# Editing an antibody against a Corynebacterium YbjN domain protein

The target is a YbjN domain-containing protein from Corynebacterium, possibly one domain of a larger chain. The binder is an antibody Fv.

Target sequence: MRAINLARVATAFKNIGVETELDSNQLNIIQLRVPIAASVESGQLLVLAADWDLELDNTPELQRDLFFRINDFHRKYTRIKIAMDTENEHAVLSFFDVISCHPGLSDSLLELTLQSSLGGLIHAAYELSSQIPGADVSPAPTTEWGGV

Starting antibody: VH: EVQLVESGPALVKPTQTLTLTCSFSGFSESLDGVWVSWIRQPPGKALEWLALINLDEGSNYITYSSSLKTRLTISKDTSKSQVVLTMTNMDPVDTATYYCARNGLDDEYFDFYIDLWGRGTLVTVSS VL: QPVLTQPPSASGTPGQRVTISCSGSSSNFGLYDMSWYQQVPGTAPKLLIYGNNFRPSGVPDRFSGSKSATSASLAISGLQSEDEADYYCAATDISEYYKTVFGGGTKLTVL

Predicted starting complex, target first:
Amino acid sequence: MRAINLARVATAFKNIGVETELDSNQLNIIQLRVPIAASVESGQLLVLAADWDLELDNTPELQRDLFFRINDFHRKYTRIKIAMDTENEHAVLSFFDVISCHPGLSDSLLELTLQSSLGGLIHAAYELSSQIPGADVSPAPTTEWGGV
Amino acid sequence: EVQLVESGPALVKPTQTLTLTCSFSGFSESLDGVWVSWIRQPPGKALEWLALINLDEGSNYITYSSSLKTRLTISKDTSKSQVVLTMTNMDPVDTATYYCARNGLDDEYFDFYIDLWGRGTLVTVSS
Amino acid sequence: QPVLTQPPSASGTPGQRVTISCSGSSSNFGLYDMSWYQQVPGTAPKLLIYGNNFRPSGVPDRFSGSKSATSASLAISGLQSEDEADYYCAATDISEYYKTVFGGGTKLTVL
């Protein structure tokens, strides 16, 4: 198995038809309104993550409600992690998937892993947004279906 | 045994409203992660997806075909094990077999697809 | 509205390998989750392939799926007379939360 690196991740995205843009040390998926970022961290960790600003005031009452909803999500689904930032004026949710790839992945397994991670993050965002009145947690692209 | 059965009128006159009921049975106690689609097929022609609704308790997510959304309404009554599709202003071109179907979601890979189809019900729109 | 294009027909002889293509009109094709359905005339469709290349239980391993950046393919190896049917690809757009589009269908004739 070959070790993963950002260049291999970029090629894998290209091979499955997902466009990315390099920014510092991460790949941003530019086909989405709220970009999902992919990076390779020390120890061969593949990380896909996004931060969504809910555009809601970060009150103690909202934080308490979000903690219960996030906990309920984690009881149902074990793969995607959701965390809340308690320091901002607005409520911000971090969605991420962390995959240990040591000693490496084949090209086909890397491609499958990226596709399933994207699906999981987008599902988590829609699942949570369906439960929070007034929240806009959507990674949807800015173009209509199929870009046609 | 898991089943989906479509019911409704076999004949509808132009401009009338069609109401179709999908009765489901044999599902697990939890309906979380279960979705129902409606699909139609005109005689000798291709499948056309119409609408989707989730069966989860506590949420109500609905999606319609973009071309038909102004004519479609989908709803659920999980206490009766039913999903209902309403289509307004029927026209002879809407003559088709209408299917209800279950969508599965694989929570490991998050694949979304139709894993079970009803047998379909033919609706003829004729003056 | 997105379009999935399939050849209207395909044919083969028993034992042959046949491939049915499905191409998308969109630059976002990589975000689509592809599935394939078999429909024997007069019956409801049934699932053959989901998640681009997975087979559900009960589907023979001679059916296989693949996907590239711009197209998907269904391959049938060891063609049998009972494989004569209509075949539909479908795309589920994960960015539009499970909106689904069907291809136009391919009529497979076993000679």

The site centers on the target's helical stretch from L112 to E127, with loop residues Q31, Y77 and R79 and the C-terminal tail nearby. Antibody residues carry H: or L: for the heavy or light chain and are numbered sequentially along each, while target residues have no prefix.

All structures and binding changes here come from computer prediction, and none is measured. Each mutant is compared with the parent sequence, the best design up to that point.

1. What does L:L31→F do in CDR-L1? The leucine only grazes V18, Q31, L32 and L118. The edit is predicted to stabilize the complex and joins the parent sequence. Phenylalanine rests against V18, Q31, L32 and I122, and H:F110 picks up Y77, though L:N28 loses its hydrogen bond to Q31. The larger ring probably fills this mostly hydrophobic patch more completely.

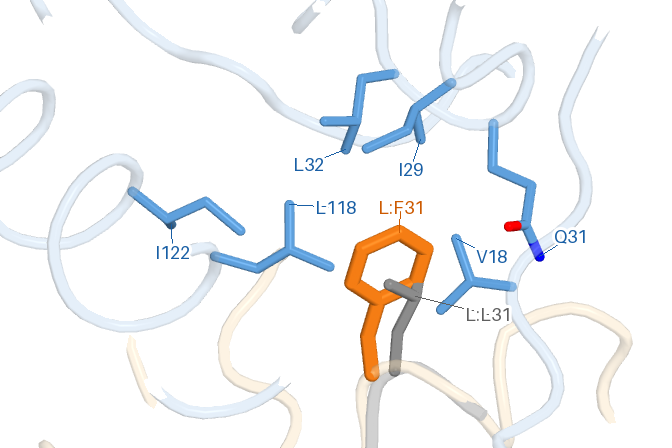
L:L31→F near V18, Q31, L32 and I122, with the old side chain gray, the new one orange and target residues blue. The close-ups each come from a single predicted structure, whose polar contacts are dashed; the text follows the consensus of the predictions, so the two can differ.

2. How does L:F31→I + L:S95→G fare? The phenylalanine occupies the patch just described, and the CDR-L3 serine makes a backbone hydrogen bond to Y126. Together the edits are predicted to destabilize the complex severely. The mutant cannot be placed reliably on the target, so it has no contacts to interpret. Isoleucine may lack the ring's reach, or glycine may loosen the loop.

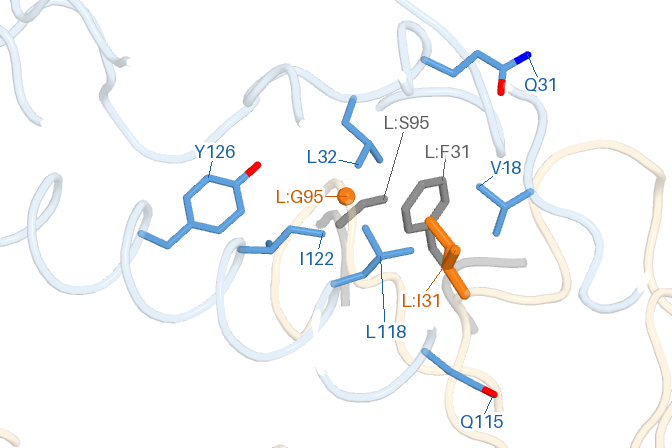
L:F31→I + L:S95→G, shown with V18, L32, I122 and Y126.

3. What happens with H:G33→Y in CDR-H1? The glycine has no consistent contact with the target. The prediction is a more stable complex, and the edit is kept. Tyrosine lies against K76, while H:D32 gains a backbone hydrogen bond to that lysine and H:W35 meets H123. An aromatic ring can cover the hydrocarbon stem of a lysine, which may explain the gain.

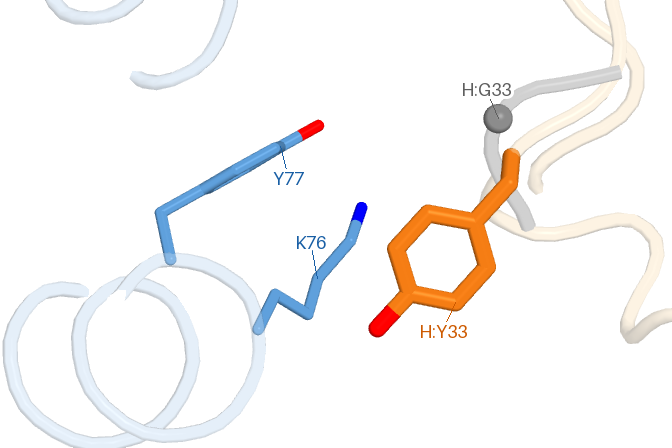
H:G33→Y beside K76 and Y77.

4. What about two tyrosines at once, with H:Y109→D + L:Y97→G? The first, in CDR-H3, covers L112 and S116. The second, in CDR-L3, touches Y126 and S138 and makes a backbone hydrogen bond to Y126. This mutant is predicted to destabilize the complex sharply, and it yields no trustworthy pose. A charge beside the greasy L112 could be costly, as could losing either ring.

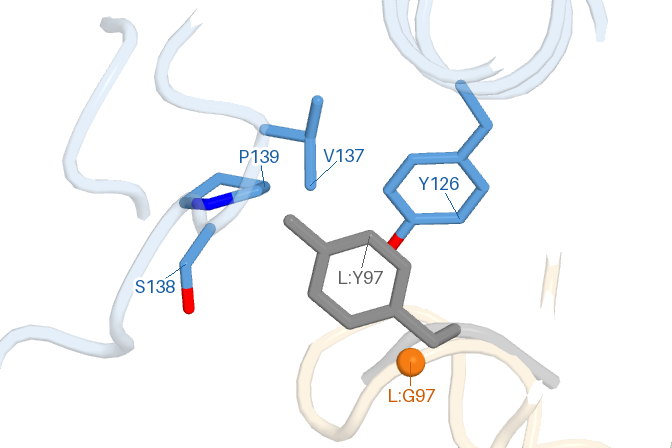
L:Y97→G laid onto the parent's pose, near Y126, V137, S138 and P139.

5. Where does H:D111→F + L:S95→A lead? The CDR-H3 aspartate makes no lasting target contact, and the serine has its backbone bond to Y126. The pair is predicted to stabilize the complex, so both edits carry forward. Phenylalanine reaches L112, and alanine preserves the backbone bond, which needs no hydroxyl. The new hydrophobic contact is a plausible cause, although neither edit is tested alone.

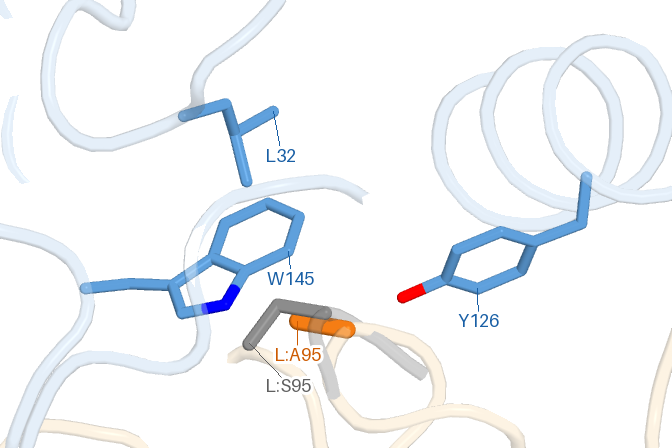
L:S95→A with L32, Y126 and W145.

6. What is the effect of H:D32→N + L:Y32→L? These residues make backbone hydrogen bonds to K76 and Q115, respectively. Predicted stability stays about the same, as the comparison finds little between the two designs, and the parent sequence stands. Asparagine has no regular contact and leucine merely brushes Q115, suggesting that neither bond contributes much.

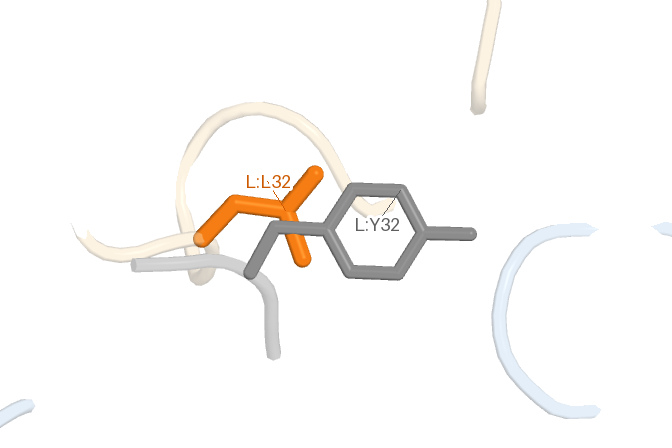
L:Y32→L, with no target residue close enough to draw.

7. How does the complex respond to H:G58→D + L:F31→G? The CDR-H2 glycine skims Q131, and in the current parent the phenylalanine leans on V18 and L118. Strong destabilization is predicted. Aspartate still only skims Q131, while the new glycine makes faint contact with I16 and G17, and H:F110 loses R79. Emptying the hydrophobic patch is the likelier cause, since both mutants lacking this ring do poorly, but each carries a second edit.

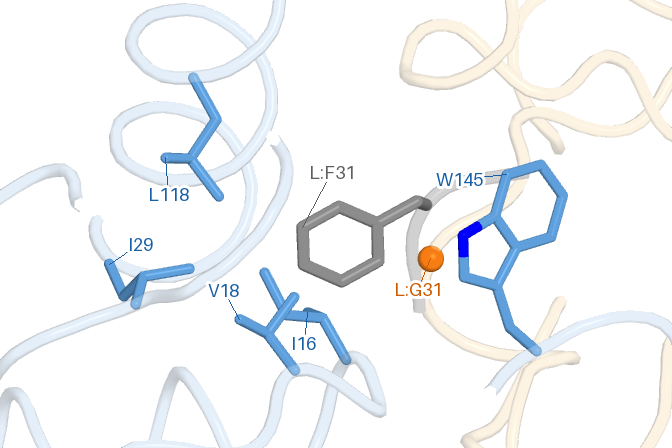
L:F31→G near I16, V18, I29 and L118.

8. What comes of H:L105→A + L:F29→G? The CDR-H3 leucine sits against Y77 and H123, while the CDR-L1 phenylalanine hardly reaches I16. The edits are predicted to destabilize the complex greatly. Alanine loses touch with the target and glycine only grazes G17 and Q31, despite some new contacts elsewhere. The leucine may be a needed bridge between loop and helix, and the phenylalanine may support its own loop.

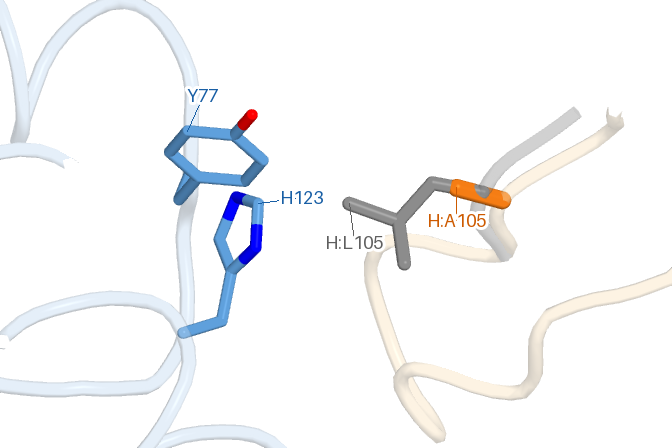
H:L105→A with Y77 and H123.

9. What does H:Y61→F + L:Y97→G bring? The CDR-H2 tyrosine contacts Y126 and S130 and hydrogen-bonds to the backbone of Y126, while L:Y97 also rests on Y126. This combination is predicted to stabilize the complex and becomes the parent sequence. Phenylalanine retains the packing without the hydrogen bond, glycine makes a backbone bond to Y126, and L:Y98 now lies against that residue. Removing one ring may let the loop settle closer. The result also points to H:Y109→D as the likelier problem in mutant 4, though the parent has changed since.

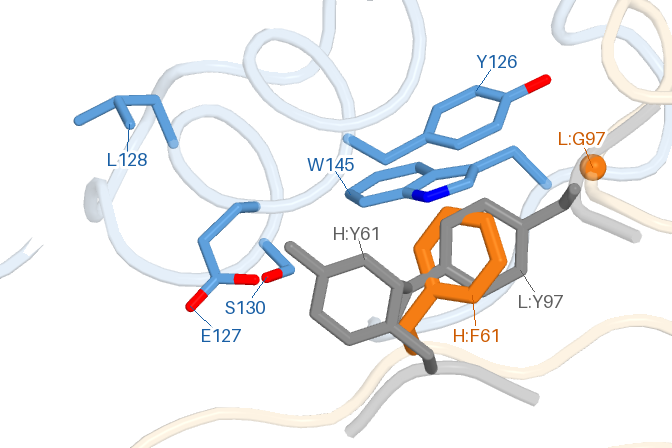
H:Y61→F + L:Y97→G around Y126, E127 and S130.

10. How does H:S59→T + L:K99→V compare? The CDR-H2 serine touches S130, and the CDR-L3 lysine has no stable target contact. A less stable complex is predicted. Threonine contacts Q131 instead, and valine stays clear of the target. Some contacts appear elsewhere, but L:I94 and L:Y98 lose their hold on Y126, and H:F111 leaves Q115. Either branched side chain might nudge its loop out of position.

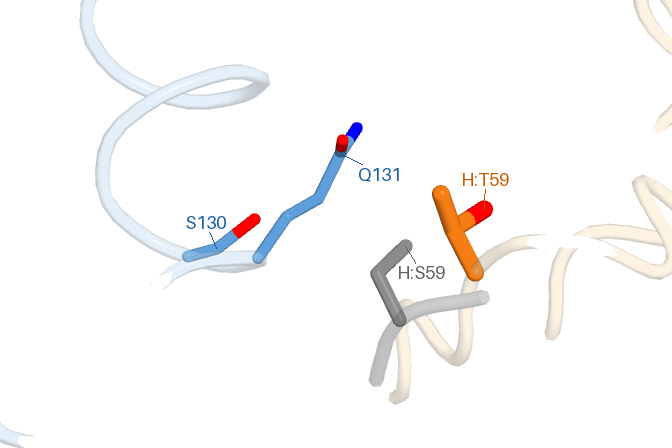
H:S59→T beside S130 and Q131.

11. What does H:G58→L change? In this parent the glycine makes no regular target contact. The edit is predicted to leave stability essentially unchanged and is not kept. Leucine only just reaches R69, and H:D107 gains contact with Y77. Position 58 seems to lie at the rim, with little surface for a hydrophobic group to bury.

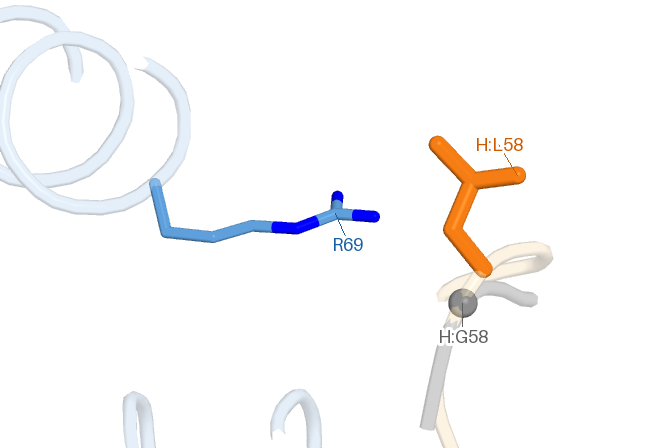
H:G58→L near R69.

12. What follows from the charge reversal L:E96→R? This CDR-L3 glutamate lies against P141 in the target's tail. The predicted effect is neutral, so the parent sequence remains. Arginine keeps that contact and adds a backbone bond to Y126, while H:D107 gains Y77 and H:Y33 loses it. Both long side chains can rest on proline, so the charge apparently matters little.

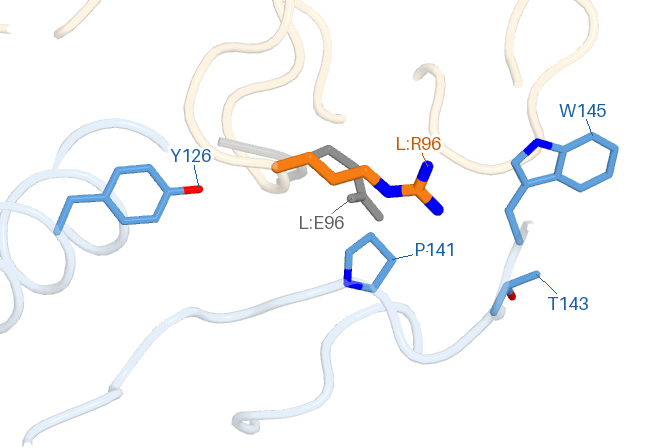
L:E96→R with Y126, P141, T143 and W145.

13. Does side-chain length matter in H:E108→D? The CDR-H3 glutamate makes a backbone hydrogen bond to R79. The complex is predicted to be about as stable as before, and the edit is dropped. Aspartate makes the same bond, as one would expect if the main chain does the work here.

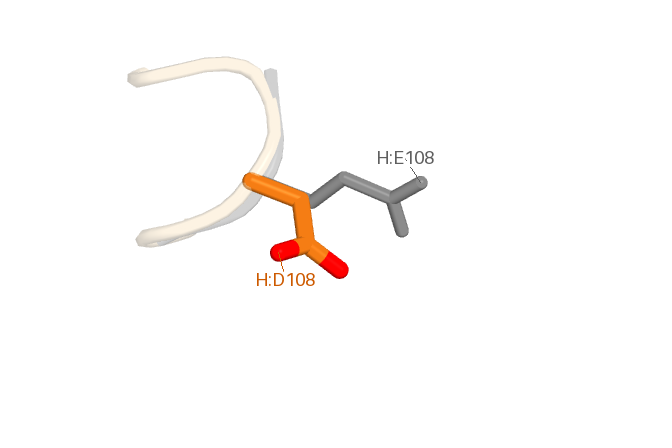
H:E108→D, with no target residue near enough to show.

14. How does CDR-L3 take L:A95→L + L:Y98→H? The alanine lightly touches L32, Y126, A140 and P141, while the tyrosine hydrogen-bonds to H123 and lies against Y126. The mutant is predicted to destabilize the complex. Leucine meets L32 and makes a backbone bond to Y126. Histidine keeps the H123 bond but loses the Y126 packing, and the L:I94 backbone bond to Y126 also disappears. The smaller ring may cover too little, or leucine may crowd the loop.

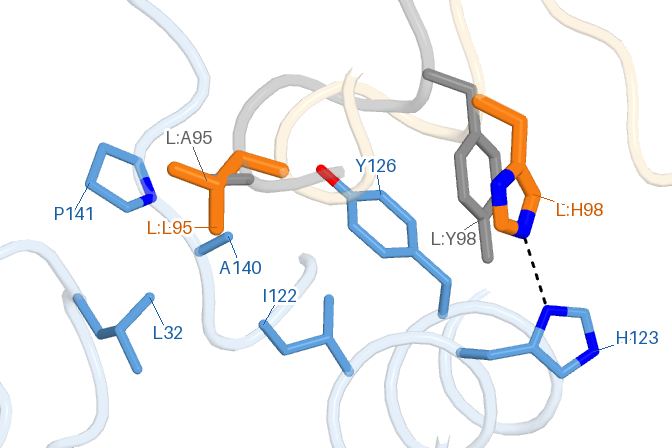
L:A95→L + L:Y98→H among L32, H123, Y126 and P141.

15. What results from H:Y33→G + L:N28→S? The tyrosine covers K76 and Y77, and the CDR-L1 asparagine again hydrogen-bonds to Q31 in this parent. No clear change in stability is predicted, and the parent sequence is retained. Glycine scarcely touches K76 and the H:D32 bond is lost, but serine bonds to the G17 backbone and H:N60 to the S130 backbone. These may offset the loss, or the tyrosine may matter less now than in mutant 3.

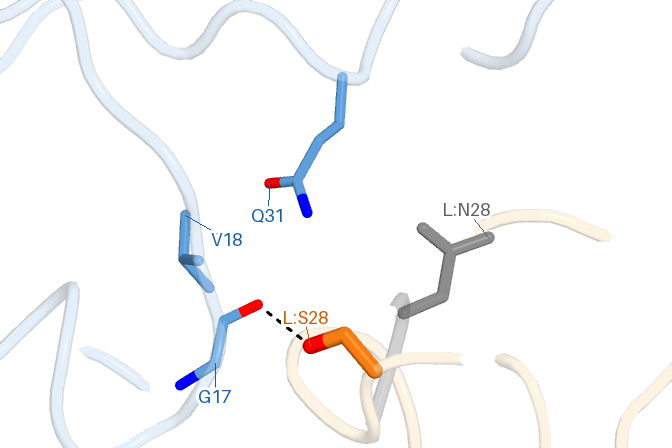
L:N28→S near G17, V18 and Q31.

16. What is the outcome of H:F61→L + L:Y98→W? The phenylalanine contacts Y126 and S130, and the tyrosine bonds to H123 while resting on Y126. Here the edits are predicted to destabilize the complex. Leucine keeps both contacts, and tryptophan touches H123 and Y126 without the hydrogen bond. Contacts with K76, S130 and Q115 are lost elsewhere. Tyrosine may suit position 98 because it both bonds and packs, which neither replacement manages, though the leucine could share the blame.

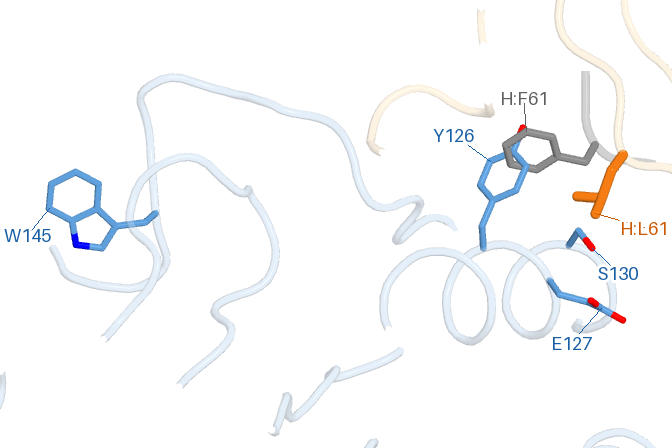
H:F61→L with Y126, E127, S130 and W145.

The best design is mutant 9, which carries H:G33→Y + H:Y61→F + H:D111→F + L:L31→F + L:S95→A + L:Y97→G. Its interface is modelled with confidence, and its complex is predicted to be far more stable than the starting one.

Final sequence: VH: EVQLVESGPALVKPTQTLTLTCSFSGFSESLDYVWVSWIRQPPGKALEWLALINLDEGSNFITYSSSLKTRLTISKDTSKSQVVLTMTNMDPVDTATYYCARNGLDDEYFFFYIDLWGRGTLVTVSS VL: QPVLTQPPSASGTPGQRVTISCSGSSSNFGFYDMSWYQQVPGTAPKLLIYGNNFRPSGVPDRFSGSKSATSASLAISGLQSEDEADYYCAATDIAEGYKTVFGGGTKLTVL

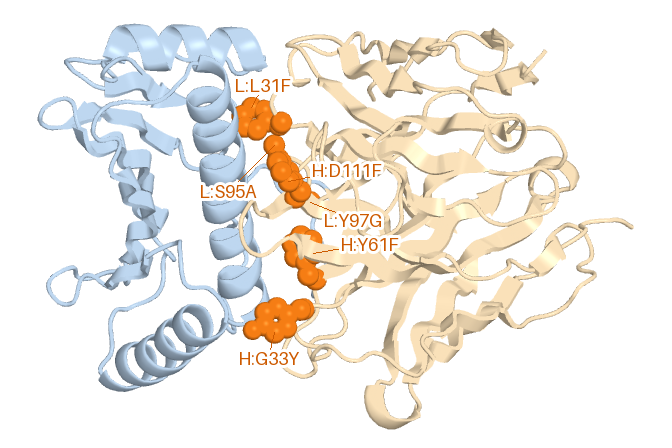
The whole final complex, with the target pale blue, the binder pale orange and side chains that differ from the start as orange spheres.

For this target, the predictions favor hydrophobic coverage of the central helix and its neighbors. The clearest case is phenylalanine at L:31, against V18, L32 and I122. In CDR-H3, the favored arrangement has leucine at H:105 between Y77 and H123, aromatic rings at H:109 and H:111 by L112, and the unedited H:F110 over G119 and G120. Around Y126, it has phenylalanine at H:61, small residues at L:95 and L:97, and tyrosine at L:98 to bond with H123. Tyrosine at H:33 can help beside K76 but appears dispensable, and H:58, L:96 and H:108 tolerate the single edits tried.

The predictions argue against shrinking L:F31 or H:L105, placing a charge at H:109, replacing L:Y98, and adding branched side chains at H:59 and L:99. These warnings come from paired edits, so the share of each position remains uncertain.